The binder covered a mostly helical surface of a DUF222 domain-containing protein from a Pseudonocardiales bacterium, where nonpolar side chains lay beside several charged ones. It was a 70-residue minibinder that met this target through its second helix. All structures and binding effects described here are model predictions, and experiments might show something different.

Target sequence: MREPVVAMSSCLDGLRGTLGGLDDNGITQTLRDIEKLTRETQSVMLGVVAEIEARGIAVREGFSTTQRLLAGMLQLSAAEARMRVEHAVMVGARRTITGQTLAPRLPATAAALAAGQIGTGQLRVITRPSRRCPHRSRHRRGTVRKRIWPATPATSIPADCGSSPSGWSPPSTPTGRRRPRTPPR

Starting binder sequence: MMSKKEIKEIKKISEDAKEALKEIKENEKKLKKVDDSDPNAKAAIYIRLFRLFLKLFVLLEENRRRREKR

Every mutation was made in the binder, and each step was built on and compared with the current lead, initially the starting design.

In step 1, P39Y, L49W, F53Y and F57L were together predicted to leave binding about the same. Y39 reached target T18, W49 settled against target C11 and Y53 added target P4, while the smaller L57 lost target V44. Gains and losses may have offset each other, and the starting design was kept.

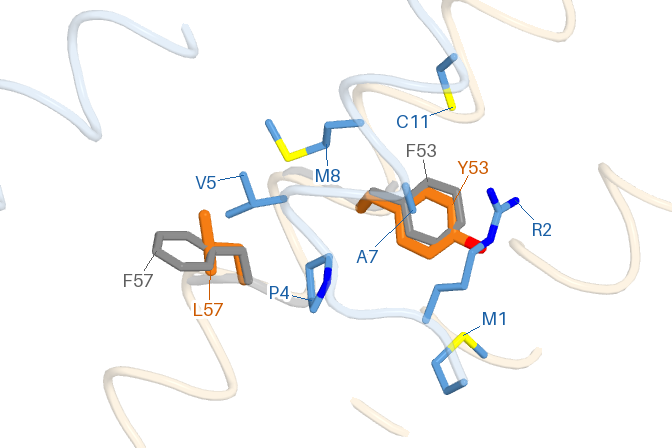
F53Y and F57L near target P4, V5, A7, M8 and C11, with old side chains gray, new ones orange and target residues blue. Each close-up shows one of several predicted models, with close polar atoms joined by dashes; the description keeps to bonds found in a majority of the models.

Step 2, P39A with E61F, was predicted to strengthen binding. A39 extended the proline's contact with target G21 to T18 and L22. Whereas E61 had only grazed target M1, F61 lay against M1, V48 and E51, plausibly replacing a charge near nonpolar surface with a ring that could cover it. Binder A43, R65 and K69 also gained contacts. Neither mutation was tested alone, and the pair became the current lead.

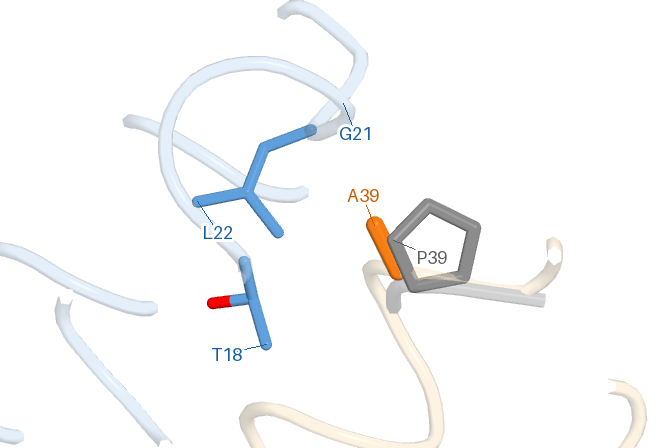
P39A beside target T18, G21 and L22.

Step 3 combined R51Y, L54V, F57V and K69S and was computed to be strongly unfavorable. Y51 gave up the salt bridge to target E40. The valines were too short to span the old contacts: V54 kept only target M8 and V57 only P4, and both lost V44. S69 left target G99 and Q100. The combined loss of charge pairing and nonpolar coverage probably explained the result.

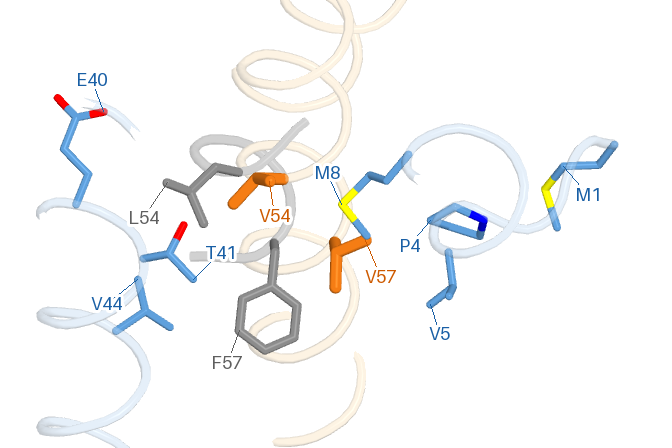
F57V and L54V with target M1, P4, V5, M8, E40 and V44.

A43T and L54D, in step 4, were predicted to weaken binding greatly. T43 formed a hydrogen bond to target T18, but binder N40 lost its hydrogen bonds to target D23. D54 abandoned target V44 and put a negative charge near target E40, a likely penalty where leucine had provided nonpolar contact.

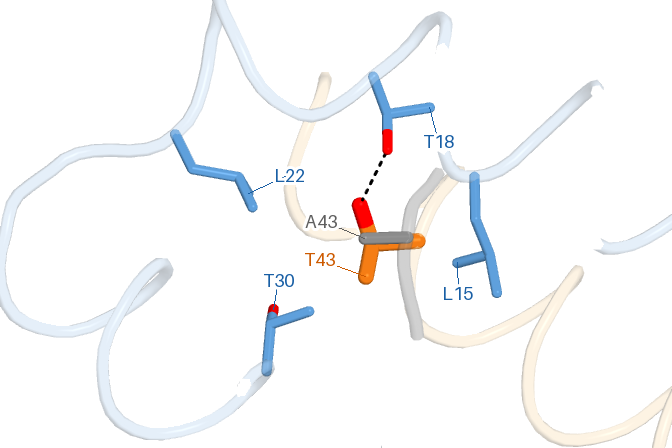
A43T among target L15, T18, L22 and T30.

For step 5, the set I47V, F50G, E68P and K69R was predicted to be harmful. F50 had nestled among target M8, C11, L12 and L37, and glycine, which has no side chain and favors helices poorly, left that site nearly empty. V47 lost target L37, P68 lost the salt bridge to target R55, and R69 made no lasting contact.

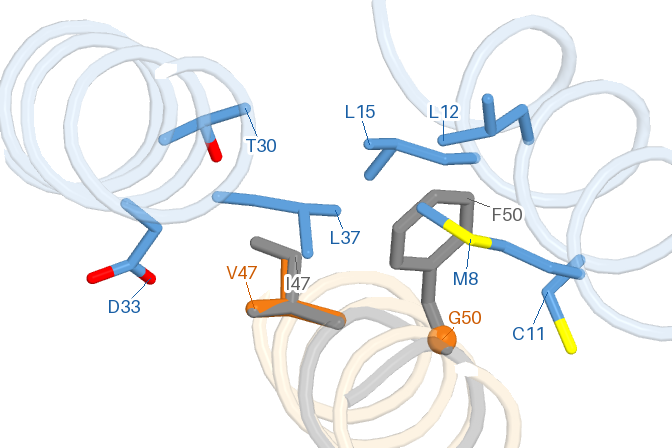
F50G and I47V facing target M8, C11, L12, L15, D33 and L37.

Step 6 paired F53Y with L60F and was predicted to be harmless, though no improvement. Y53 touched target A7, M8 and C11 just as phenylalanine had, and F60 traded target M1 for P4. The current lead was unchanged.

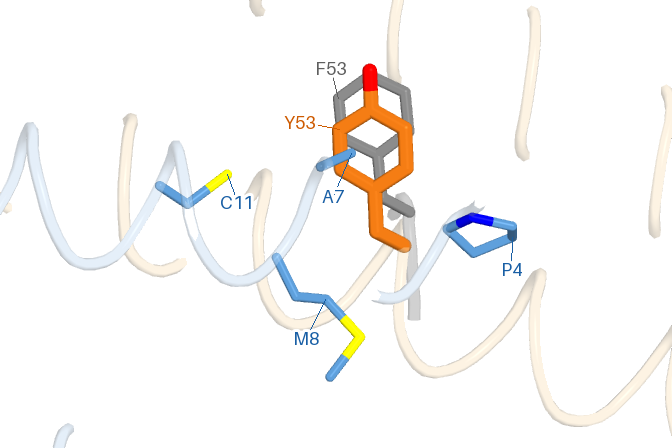
F53Y against target P4, A7, M8 and C11.

In step 7, L21K, K22R, K42R and F53Y were computed to be favorable. Y53 exchanged target M8 for P4, R42 only brushed target T18 as lysine had, and binder positions 21 and 22 stayed off the target. Binder F61 lost target V48. These contacts did not explain the gain, and F53Y had brought none in its earlier combinations. All four mutations were carried forward in the new current lead.

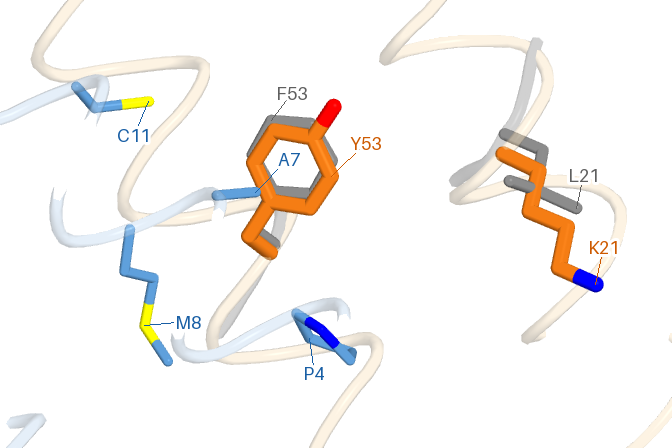
F53Y and L21K, with target P4, A7, M8 and C11.

Step 8, comprising E15A, Y53F, V58P and R70Q, was predicted to weaken binding. F53 returned from target P4 to M8, A15 remained away from the interface, and Q70 removed a like charge near target R55. P58 lost the valine's contact with target V44. Because proline disrupts helical hydrogen bonding, it may also have cost nearby binder L56, R64 and R65 the contacts they lost.

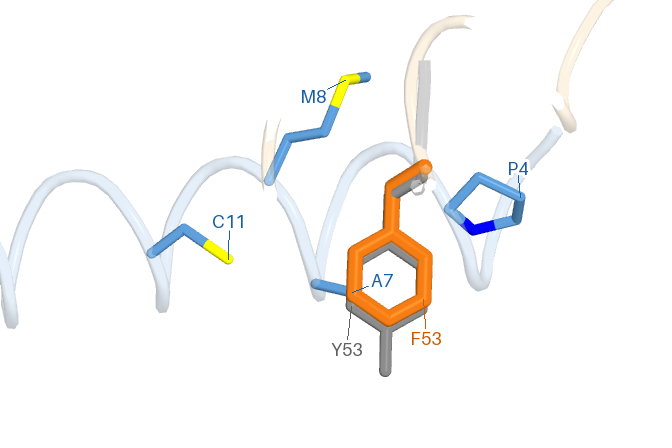
Y53F beside target P4, A7, M8 and C11.

R48F and L49H had little predicted effect in step 9 and were not retained. Binder position 48 stayed clear of the target, while H49 moved onto target C11 as binder Y53 withdrew from it.

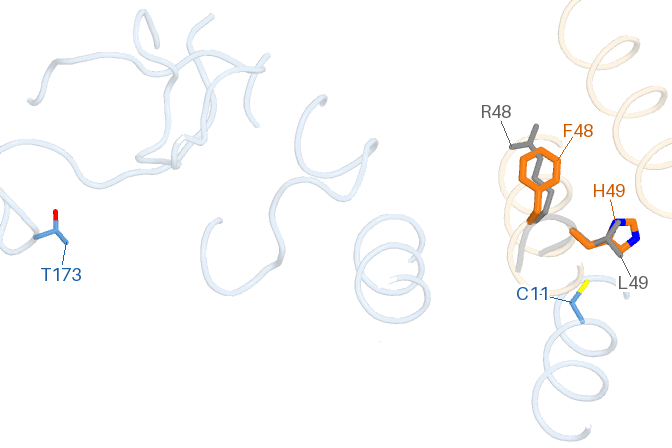
L49H and R48F, with target C11 and T173.

Step 10 introduced A39E, I47V, E68N and R70P, which were computed to be neutral and were set aside. E39 kept target T18 and G21 but not L22. N68 lost the salt bridge to target R55, while P70 removed a like charge near it and reached target T98 and G99. V47 preserved the isoleucine's contacts with target L15, D33 and L37, suggesting that it had not been the main problem in step 5.

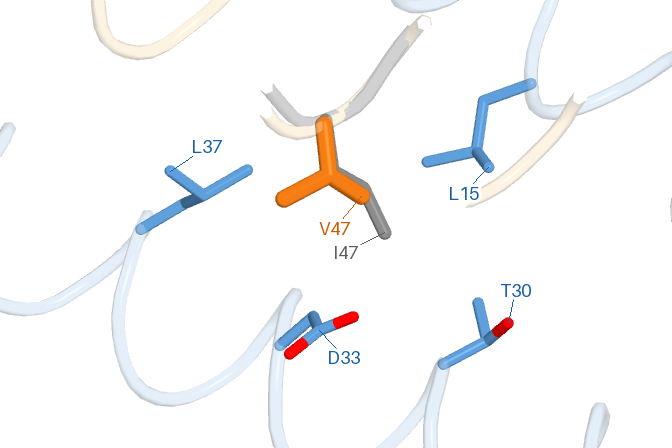
I47V among target L15, T30, D33 and L37.

With F50Y and R70M in step 11, predicted binding stayed much the same, so the current lead stood. Y50 retained the phenylalanine's nonpolar neighbors and added a hydrogen bond to target T41, while M70 made no lasting contact. The site apparently accepted a hydroxyl on the ring, perhaps because a polar partner was within reach.

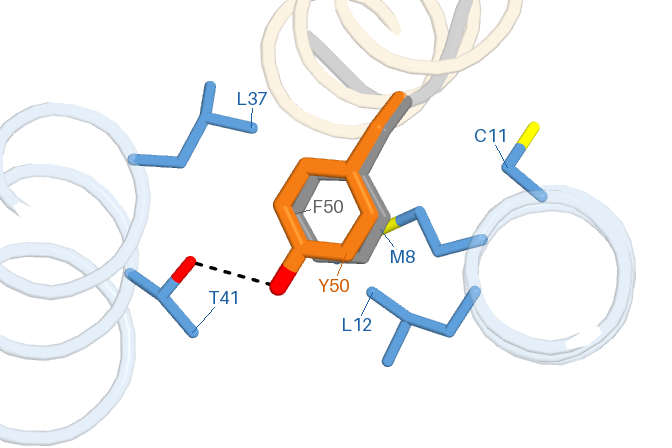
F50Y with target M8, C11, L12, L37 and T41.

Step 12, F50I plus R65L, was predicted to be harmful. I50 touched the same target residues as phenylalanine, although a branched side chain may have filled the space less well than a flat ring. L65 kept target E51 but lost R95, and had no charge to complement the glutamate. Either mutation could have been responsible.

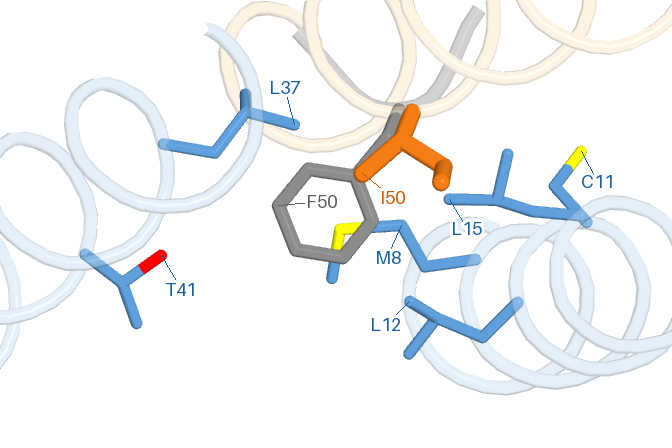
F50I with target M8, C11, L12, L15, L37 and T41.

In step 13, E6D, I47M, F57M and R65K were computed to be unfavorable. M47 kept the isoleucine's partners, and D6 lost only a glancing contact with target Q100. M57 held target P4 but released M1, V5 and V44, while K65 left target E51 and lay near the like-charged R95. Binder F61 and R64 also lost target M1, so reduced coverage of this patch was a plausible cause.

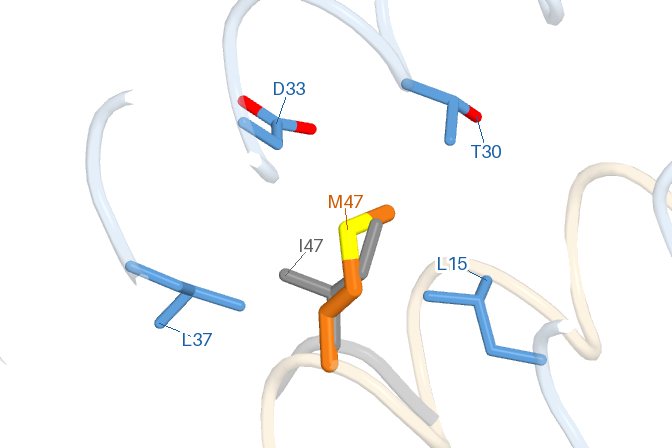
I47M near target L15, T30, D33 and L37.

V58M with R65K, in step 14, was predicted to be harmless but brought no gain and was not adopted. M58 maintained contact with target V44, and K65 this time formed a salt bridge with target E51. Lysine at this position was therefore unlikely to explain step 13 by itself.

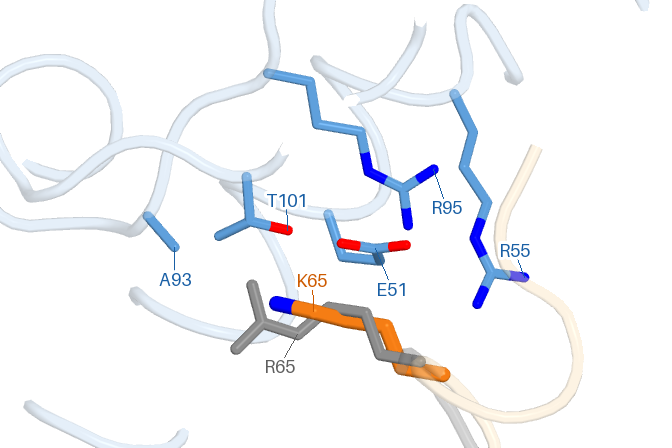
R65K near target E51, R55 and R95.

The F50M and E62S mutations of step 15 were predicted to weaken binding. Binder position 62 stayed off the target. M50 kept the ring's neighbors and added target L15, but binder I47 lost target L37, and binder F61 and R64 lost target M1. Together with steps 5, 11 and 12, this suggested a preference for an aromatic ring at position 50, though no variant isolated it.

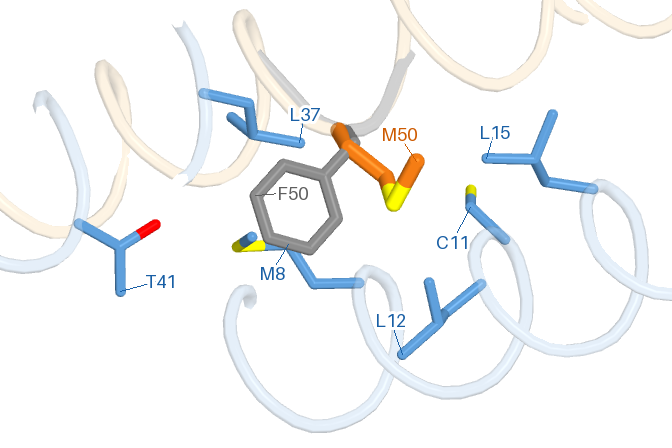
F50M among target M8, C11, L12, L15 and L37.

Step 16 brought E6K, Y46R, K55R and L60V, a combination predicted to be harmful. Y46 had lain across target C11, G14, L15 and T18, whereas R46 retained only G14 and L15, its charge probably ill suited to this uncharged stretch. V60 lost target M1, and the new residues at binder positions 6 and 55 made no lasting contact. The binder also shifted, bringing its first helix against target M1.

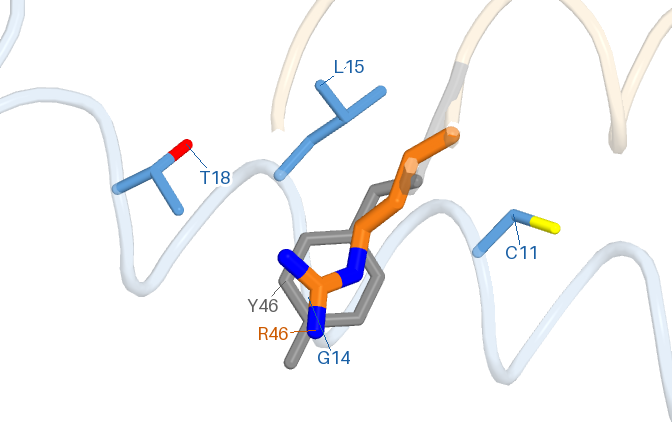
Y46R over target C11, G14, L15 and T18.

In step 17, L60M and R64W were computed to make little difference. Both kept target M1, with M60 adding target P4 and W64 adding target R55. Broader contact at this edge did not displace the current lead.

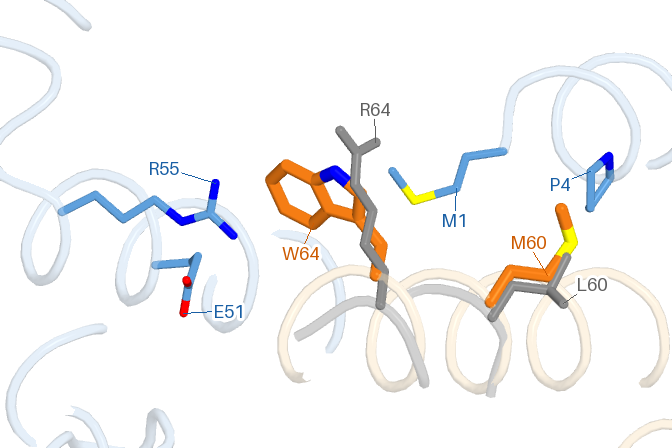
R64W and L60M beside target M1, P4, E51 and R55.

L54W and F61H, in step 18, were predicted to be very harmful. W54 kept target M8 and V44 and exchanged E40 for T41, while the more polar H61 lost target M1 and E51. Binder F57 also lost target M1 and V44. Crowding by tryptophan, loss of the phenyl ring, or both may have unseated this part of the helix.

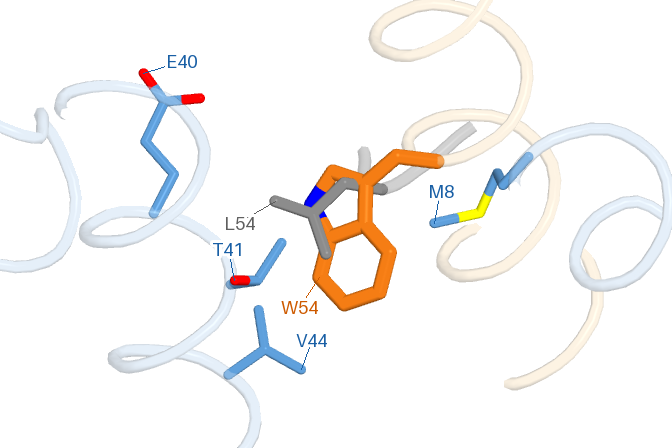
L54W among target M8, E40, T41 and V44.

The best design overall came from step 7. It carried L21K, K22R, P39A, K42R, F53Y and E61F, had a confidently modelled interface, and was predicted to bind more strongly than the starting design.

Final binder sequence: MMSKKEIKEIKKISEDAKEAKREIKENEKKLKKVDDSDANARAAIYIRLFRLYLKLFVLLFENRRRREKR

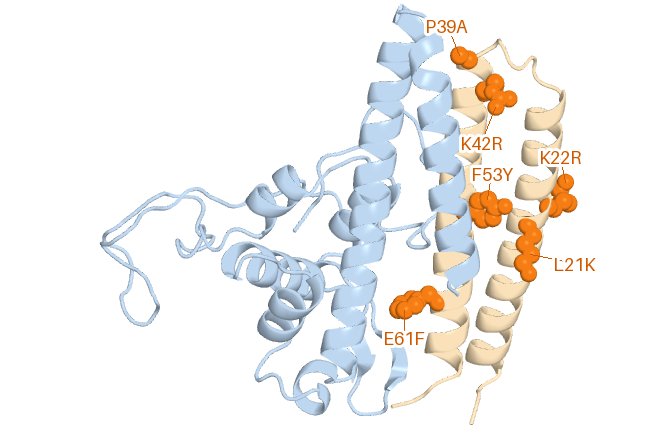
The whole final complex, with the target pale blue, the binder pale orange and side chains that differ from the start as orange spheres.

Although mutations were always tested in groups, the predictions favored a continuous nonpolar face along the binder's second helix. This comprised Y46 over target C11 to T18, isoleucine or valine at 47 against target L15, phenylalanine or tyrosine at 50 among target M8, C11, L12 and L37, and either ring at 53. Leucine suited position 54, between target M8 and V44. Phenylalanine at 57, where leucine was tolerated early on, and at 61 covered the region around target M1 and P4. At the margins, the favored design had alanine at 39, N40 hydrogen-bonded to target D23, R51 paired with target E40, and a basic residue at 65 near target E51.

The predictions disfavored combinations that placed a small, acidic or very bulky residue at binder position 54, removed the ring at 46, 50 or 61, put valine or methionine at 57, or introduced proline at 58. Extra contacts at the periphery were not in themselves enough to improve predicted binding.